A methionine lies exposed on a helix of the flagellar secretion chaperone FliS from Craterilacuibacter sinensis, offering a flexible, oily side chain to a partner. FliS is the target here, and the binder is a nanobody. The structures are generated by computer, and each effect on binding is a prediction drawn from them, not a measurement.

Target sequence: MQQAYGSSALQTEVEVASPHKLVLMLFDGALQAIRLAKVQMAQGKVAEKGQLIGKAVSIVDEGLRNSLDIAQGGELAVNLSGLYEYCTRRLLQANLDNDAAALDEVSALLDEVRSAWVEIGRKPNPAEAQMQATADAGI

Starting nanobody: QVQLVESGGGLVQAGGSLRLSCAASGISSLIVIMAWYRQDPGKQRALVARIDLIDNTDYDDSVKGRFTISRDNAKNTVHLQMNSLKPEDTAVYYCNALRAPKFKQYWGQGTQVTVSS

Backbone model:
Amino acid sequence: MQQAYGSSALQTEVEVASPHKLVLMLFDGALQAIRLAKVQMAQGKVAEKGQLIGKAVSIVDEGLRNSLDIAQGGELAVNLSGLYEYCTRRLLQANLDNDAAALDEVSALLDEVRSAWVEIGRKPNPAEAQMQATADAGI
Amino acid sequence: QVQLVESGGGLVQAGGSLRLSCAASGISSLIVIMAWYRQDPGKQRALVARIDLIDNTDYDDSVKGRFTISRDNAKNTVHLQMNSLKPEDTAVYYCNALRAPKFKQYWGQGTQVTVSS
Repeated sequence: MQQAYGSSALQTEVEVASPHKLVLMLFDGALQAIRLAKVQMAQGKVAEKGQLIGKAVSIVDEGLRNSLDIAQGGELAVNLSGLYEYCTRRLLQANLDNDAAALDEVSALLDEVRSAWVEIGRKPNPAEAQMQATADAGI
Repeated sequence: QVQLVESGGGLVQAGGSLRLSCAASGISSLIVIMAWYRQDPGKQRALVARIDLIDNTDYDDSVKGRFTISRDNAKNTVHLQMNSLKPEDTAVYYCNALRAPKFKQYWGQGTQVTVSS
């Protein structure tokens, strides 16, 4: 049989971390890069700061934003995509302006979304998880 | 278009050391996890060690304290320092990388490690 069906039907596929855990790693990676960039910025280490801000931008845009399913996620996915786009613009502006407050702003926004993502993974009941996602979207 | 190239395998006496290296090329996307797997004849590949974006590591119990996974800061390169090697460590070792956003896995061609008594 050809590999024509989804991963749930491929019982022998090598398993890595769950999709929920992998998204959490993206949040943690972005937050760490921003924290380290703030330290390098305060020390006047321009190249190191720029590399770390670039890493954070890549994680937010290529990782978090590009992983969104707009067709299935509806208004929530659209709103998160806009938030992530805002975050990348603020990070790039913070890099140009050496603006530590902008880094703190993005960290706070990403940590808020990260916290909601952690809560979804703690819900063992599918009905509970769907109710939480609906509440987070303000529906 | 993504390639993983392993190096550093070979023949070594029990108690010796090897350092495996894996360089990723052709990747324009974010790598979330890099890992080493081993494959014994007739068995499925098994995780040996992995490292994530913030250097959290995870090891198989049989190698804890003997093997160390690390990543070069400036490169998409992962290393496995293998100390106190035992004949049961003999296997083909594969480099694995997992990239965002689709979390697609990429594999190297493998490198043979042979530990003689």

Residues are numbered sequentially along each chain, without an antibody scheme. That methionine, target Met25, meets the binder's Val32 and Ile33 in CDR1 and Asp52 in CDR2, two of its three binding loops. The third, CDR3, covers target Val16, Leu22, Val23 and Leu26 and reaches Asn66 and Ser67, while the binder's framework residues Tyr37 and Trp107 rest on target Val14. Every swap is made in the binder, on the best design so far, called the current lead.

Round 1. What happens with D52F in CDR2 and Q105Y in CDR3?

Result: The predicted effect is negative, and the starting design stays the current lead. There, binder Asp52 lies against target Met25, while binder Gln105 touches target Val16 and hydrogen bonds to the backbone of Val14. The variant cannot be placed reliably. Aromatic rings may be too bulky for these spots, but neither swap is tested alone.

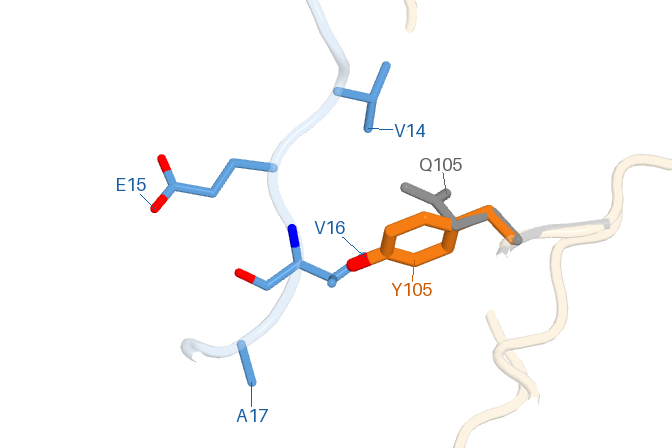
Q105Y laid onto the earlier pose near target Val14 and Val16, with the old side chain gray, the new one orange and target residues blue. Only one of the repeated predictions is pictured each time, with dashes for its possible hydrogen bonds; the description keeps to bonds found in a majority of the models.

Round 2. How does the design respond to L53I and I54R, neighbours in CDR2?

Result: The predicted effect is large and positive, and both swaps enter the current lead. Binder Leu53 touches target Leu26 and Gly29, whereas Ile53 lies against target Ile59 and hydrogen bonds through its backbone to Lys55. Binder Arg54 keeps isoleucine's contacts with target Asp28 and Gln32, adds Gly29 and forms a salt bridge with Asp28, despite the like charge of target Arg35 nearby.

Farther off, binder Arg45 and Trp107 reach target Thr12, and binder Gln105 settles against target Val14. Pairing a positive charge with the aspartate plausibly helps, though the two swaps cannot be judged separately.

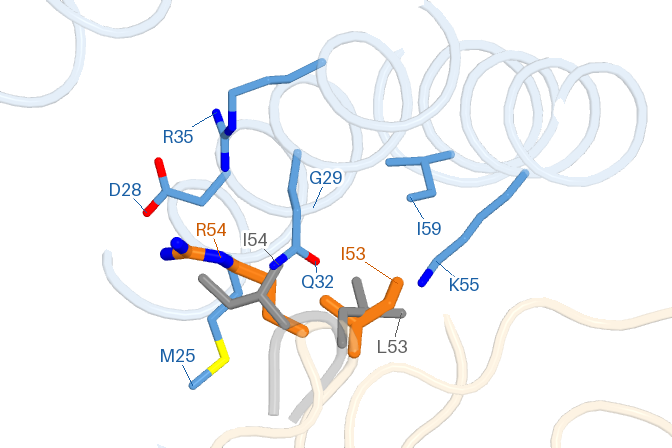
L53I and I54R among target Met25, Asp28, Gln32, Arg35, Lys55 and Ile59.

Round 3. What does L30I do in CDR1?

Result: It has a strongly negative predicted effect and is dropped. Binder Leu30 touches target Ile59, and Ile30 adds target Ser58 and Glu62. Yet the newly won contacts of binder Arg45, Gln105 and Trp107 with target Thr12 and Val14 disappear. The local contacts do not explain the loss; branching closer to the backbone may alter how the whole nanobody sits.

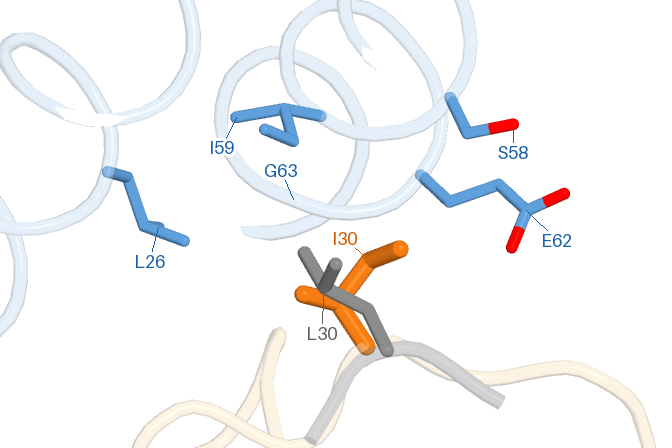
L30I beside target Ser58, Ile59 and Glu62.

Round 4. What follows from I33N in CDR1 together with P101K in CDR3?

Result: The predicted effect is negative by a wide margin, so the current lead stands. In it, binder Ile33 rests on target Met25, and binder Pro101 on target Asn66 and Ser67. No dependable arrangement emerges for the variant. A polar amide may suit the methionine poorly, or a long lysine may not fit where proline does.

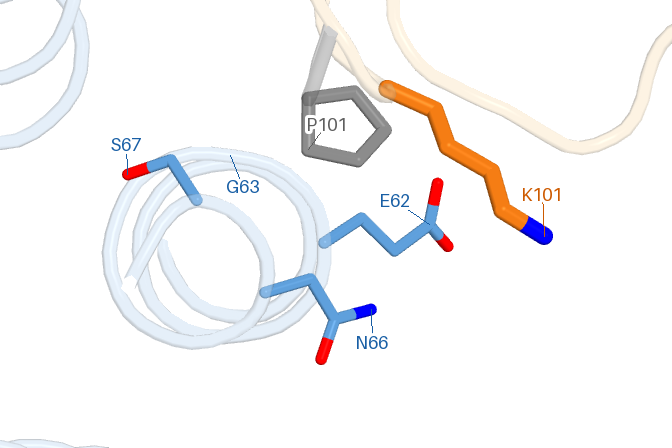
P101K laid onto the earlier pose near target Glu62, Asn66 and Ser67.

Round 5. How do L30R in CDR1 and R54Q in CDR2 fare?

Result: The pair is rejected, with a large negative predicted effect. It puts a charge where binder Leu30 meets the nonpolar target Ile59, and removes the charge that binder Arg54 offers to target Asp28. Either could be costly, but the variant's placement is too uncertain to read its contacts.

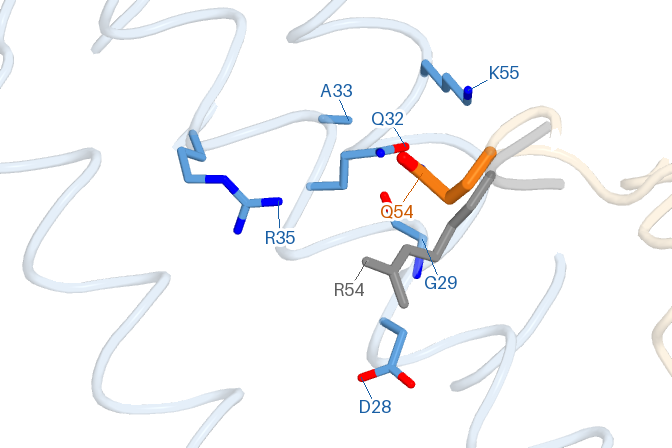
R54Q laid onto the earlier pose near target Asp28, Gln32 and Arg35.

Round 6. What comes of N56I in CDR2?

Result: The predicted effect is positive, and Ile56 joins the current lead. Neither asparagine nor isoleucine keeps a lasting contact with the target here. Nearby, binder Arg54 trades target Gly29 and Gln32 for Met25, and binder Arg45 lets go of target Thr12. These contacts do not clearly explain the gain, which may come indirectly from the shape of the loop.

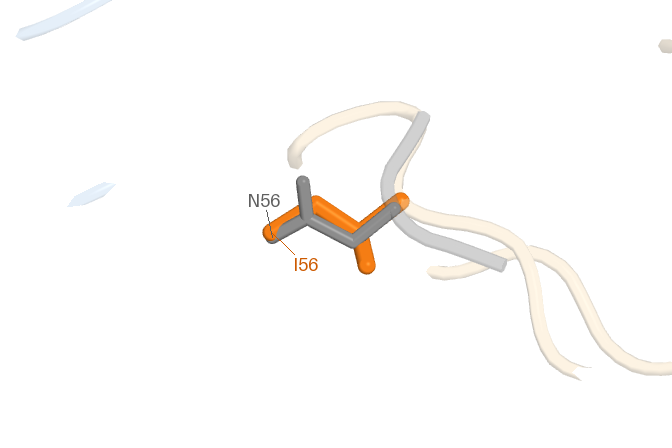
N56I, with no target residue close enough to be drawn.

Round 7. What if L30R in CDR1 is combined with P101D in CDR3?

Result: A strongly negative effect is predicted, and neither swap is kept. In the current lead, binder Leu30 touches target Ile59 and makes a backbone hydrogen bond with Glu62, while binder Pro101 meets target Asn66 and Ser67. The variant has no trustworthy pose. Both pairs containing L30R fare badly, which casts suspicion on arginine there without isolating it.

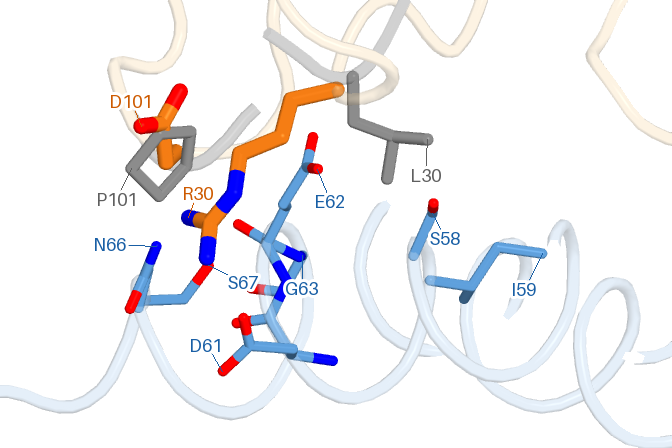
L30R and P101D laid onto the earlier pose near target Ile59, Glu62, Asn66 and Ser67.

Round 8. What is the effect of S29D in CDR1 with D55N in CDR2?

Result: It is predicted to be negative, leaving the current lead unchanged. Binder Ser29 only brushes target Glu62, whereas Asp29 lies against target Lys55. Binder Asp55 grazes that lysine, and Asn55 loses touch with it. Binder Val32 and Ala100 gain target Met25 and Leu26 respectively, but binder Ile53 loses its backbone hydrogen bond to the lysine. Moving the negative charge may draw the lysine away from CDR2.

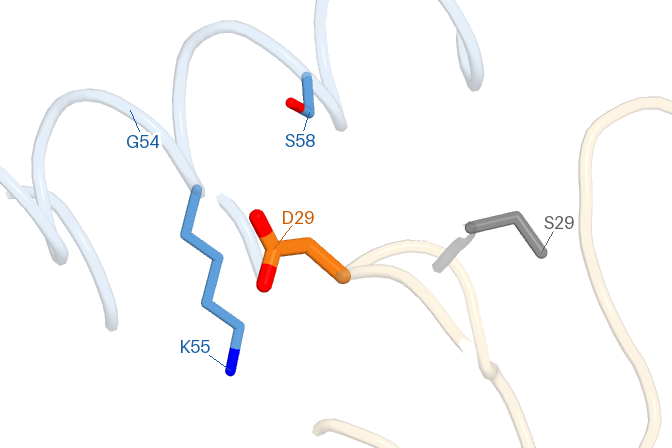
S29D near target Lys55 and Ser58, with the old binder laid onto the new pose.

Round 9. How does CDR2 take I53K and R54L?

Result: The predicted effect is heavily negative, and the pair is set aside. In the current lead, binder Ile53 contacts target Ile59 and Lys55, and binder Arg54 lies along target Met25 and Asp28. The variant cannot be positioned with confidence. Reversing the order of nonpolar and positive side chains probably mismatches the surface opposite.

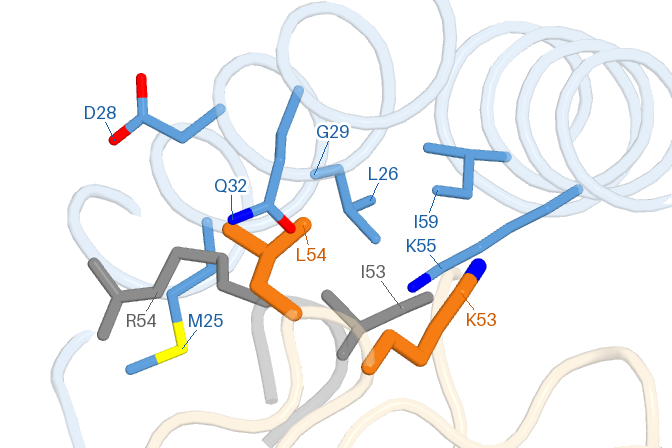
I53K and R54L laid onto the earlier pose near target Met25, Asp28, Lys55 and Ile59.

Round 10. What does I53Q do on its own in CDR2?

Result: Its predicted effect is large and negative, so binder Ile53 stays. Isoleucine's contact with target Ile59 and its backbone hydrogen bond to target Lys55 give way to an uncertain pose. Glutamine has the same backbone groups, so its polar side chain is the likely trouble beside a nonpolar patch.

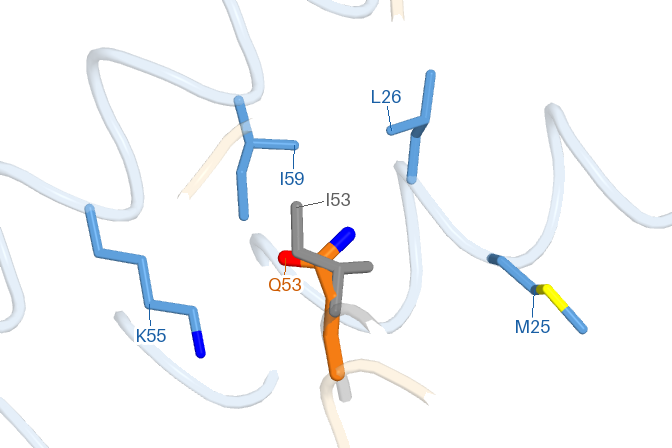
I53Q with target Met25, Leu26, Lys55 and Ile59.

Round 11. What happens when CDR3 receives L98V and P101G?

Result: A positive effect is predicted, and both swaps pass into the current lead. Binder Leu98 touches target Val16 and Leu22; the shorter Val98 keeps Val16, and binder Ile33 picks up Leu22. Binder Gly101 exchanges proline's packing against target Asn66 and Ser67 for a backbone hydrogen bond to Ser67. Smaller residues may let the loop settle more closely, though either swap could account for the gain.

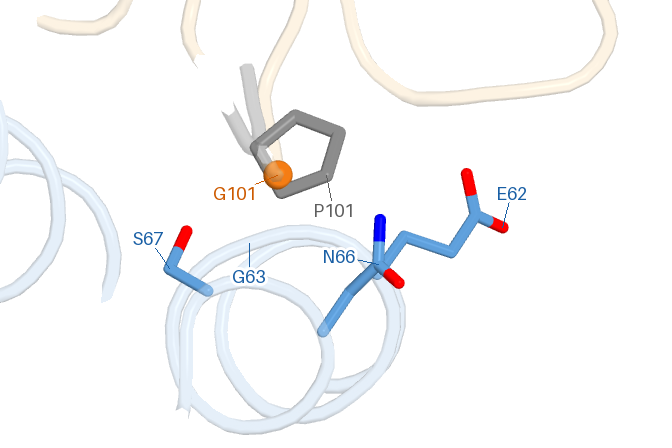
P101G beside target Glu62, Gly63, Asn66 and Ser67.

Round 12. Where do V32L in CDR1 and R54M in CDR2 take the design?

Result: The predicted effect is negative, and the current lead holds. Binder Leu32 adds target Leu22 to valine's contact with Leu26. Binder Met54 touches target Gly29 and Gln32 in place of Met25 and Asp28, and cannot form arginine's salt bridge. Among other rearrangements, binder Ile33 loses target Leu22 and binder Ile53 loses target Met25. The missing charge pair is one plausible cause, and crowding by the larger leucine another.

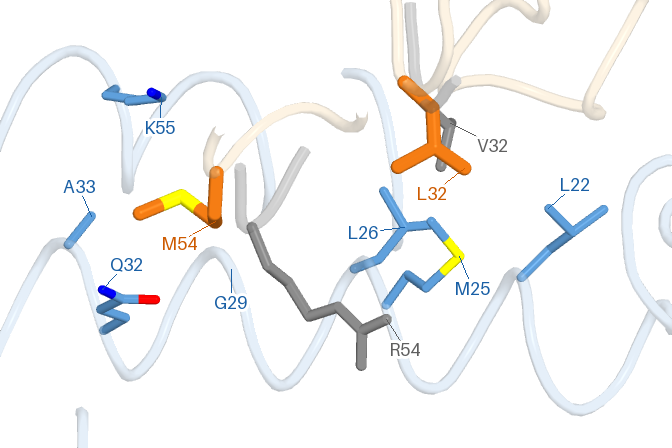
V32L and R54M among target Leu22, Met25, Leu26, Gly29 and Gln32.

Round 13. How does I53P play out in CDR2?

Result: The swap is discarded, its predicted effect being negative. Like isoleucine, binder Pro53 touches target Met25 and keeps the backbone hydrogen bond to Lys55, but it does not reach target Ile59. Binder Asp52 and Arg54 both lose target Met25, and the arginine gains target Gln32 while giving up its salt bridge. Nonpolar character alone seems insufficient; reach and backbone shape probably matter too.

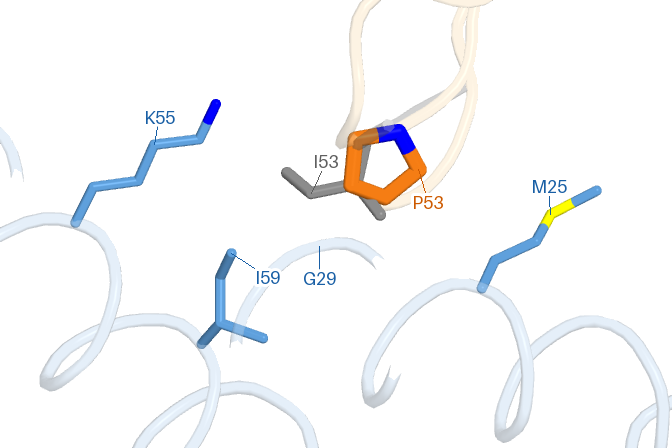
I53P with target Met25, Gly29, Lys55 and Ile59.

Round 14. What do V98R and Q105E do in CDR3?

Result: Their predicted effect is negative, and neither is carried forward. Binder Arg98 touches target Leu22 instead of Val16. Binder Glu105 retains neither glutamine's contact with target Val16 nor its hydrogen bond to the Val14 backbone. The nanobody shifts, and its Ile33, Tyr37 and Arg50 also lose their hold on these valines. Added charges seem ill suited to this nonpolar part of the target loop.

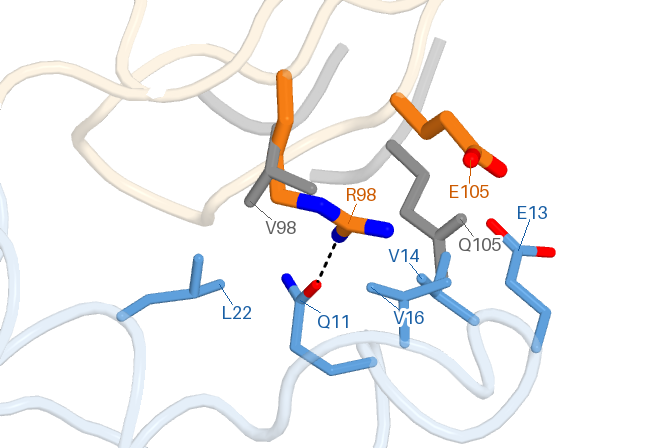
V98R and Q105E near target Glu13, Val14, Val16 and Leu22.

Round 15. What about D52I in CDR2 with A100N in CDR3?

Result: The prediction is a large negative effect, so the current lead remains. Its Asp52 rests on target Met25, and its Ala100 skims target Glu62, Gly63, Asn66 and Ser67. Asparagine may lack room there, or isoleucine may disturb CDR2, but without a reliable pose the cause stays open.

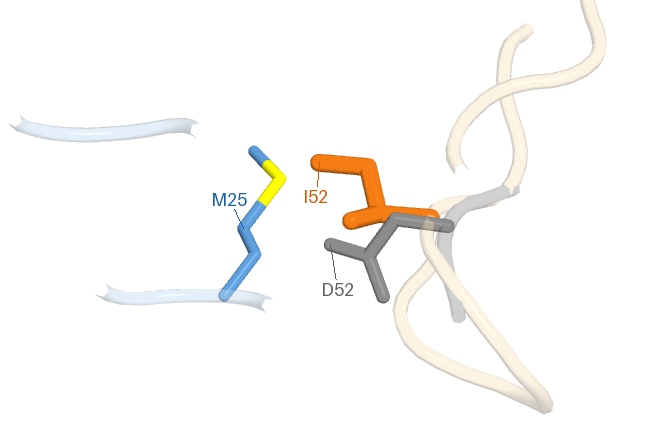
D52I laid onto the earlier pose beside target Met25.

Round 16. How do N96S and G101I affect CDR3?

Result: The predicted effect is strongly negative, and both are left behind. Binder Asn96 lightly touches target Val16, while Ser96 has no consistent partner. Binder Ile101 merely grazes target Glu62, Asn66 and Ser67, without glycine's backbone hydrogen bond to the serine. Binder Ala100 takes up such a bond, and binder Ile53 loses target Met25. Bulk at position 101 may be unwelcome, though these modest changes hardly explain so large a loss.

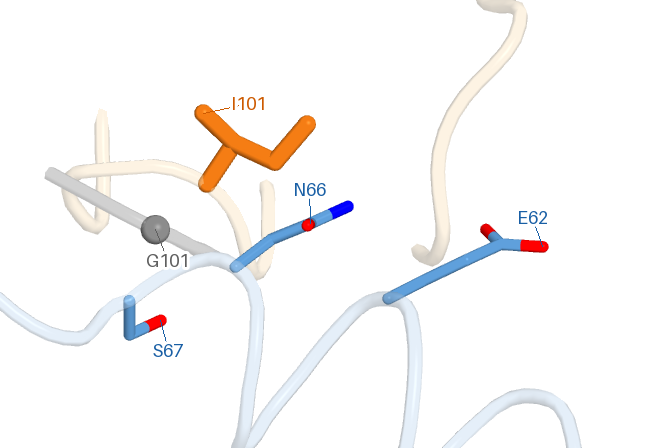
G101I next to target Glu62, Asn66 and Ser67.

Round 17. What does V98F bring to CDR3?

Result: It brings a large negative predicted effect, and binder Val98 is retained. Phenylalanine touches target Val16 just as valine does. However, binder Arg50 and Gln105 lose their hydrogen bonds to the target backbone at Val16 and Val14 respectively, and Gln105 no longer rests on Val16. The ring probably wedges these neighbours away from the loop.

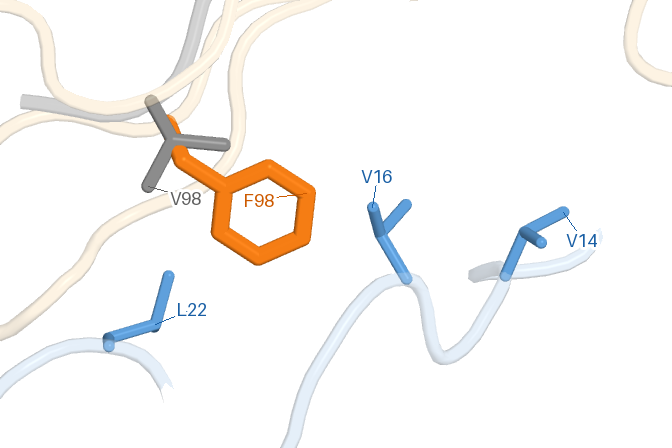
V98F among target Val14, Val16 and Leu22.

The best design overall is the lead from round 11, which carries L53I, I54R, N56I, L98V and P101G. Against the start, the predicted effect is large and positive, and the interface is modelled with confidence.

Final nanobody: QVQLVESGGGLVQAGGSLRLSCAASGISSLIVIMAWYRQDPGKQRALVARIDIRDITDYDDSVKGRFTISRDNAKNTVHLQMNSLKPEDTAVYYCNAVRAGKFKQYWGQGTQVTVSS

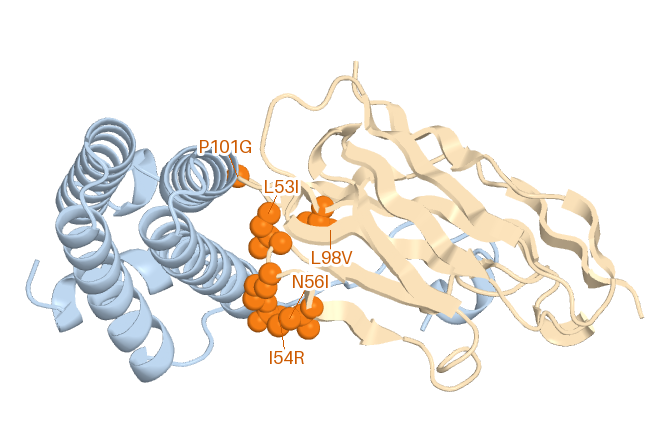
The whole final complex, with the target pale blue, the binder pale orange and the side chains that differ from the start as orange spheres.

The predictions favor a binder that covers the target's nonpolar helical face with well-fitted nonpolar side chains. Binder Ile33 and Ile53 meet target Met25, binder Leu30 and Ile53 meet target Ile59, and binder Val32 and Phe103 meet target Leu26, with the phenylalanine extending over Leu22 and Val23. Shape matters as well as oiliness: leucine is preferred to isoleucine at binder position 30, and isoleucine to proline or glutamine at 53.

Around that face, the favored design pairs binder Arg54 with target Asp28 and binder Asp55 with target Lys55, and its Gly101 hydrogen bonds to target Ser67. It holds the target loop at Val14 and Val16 through packing by binder Tyr37, Trp107 and a compact Val98, and through hydrogen bonds from binder Arg50 and Gln105 to the loop's backbone. Isoleucine is also favored at binder position 56, despite having no steady target contact.

The predictions argue most directly against a polar side chain at binder position 53 and an aromatic ring at 98. Paired swaps suggest, less firmly, avoiding charge at 30, 98 or 105, bulky or charged residues at 101, and the loss of the charges at 54 and 55. They also warn against adding a local contact at the cost of those elsewhere in the interface.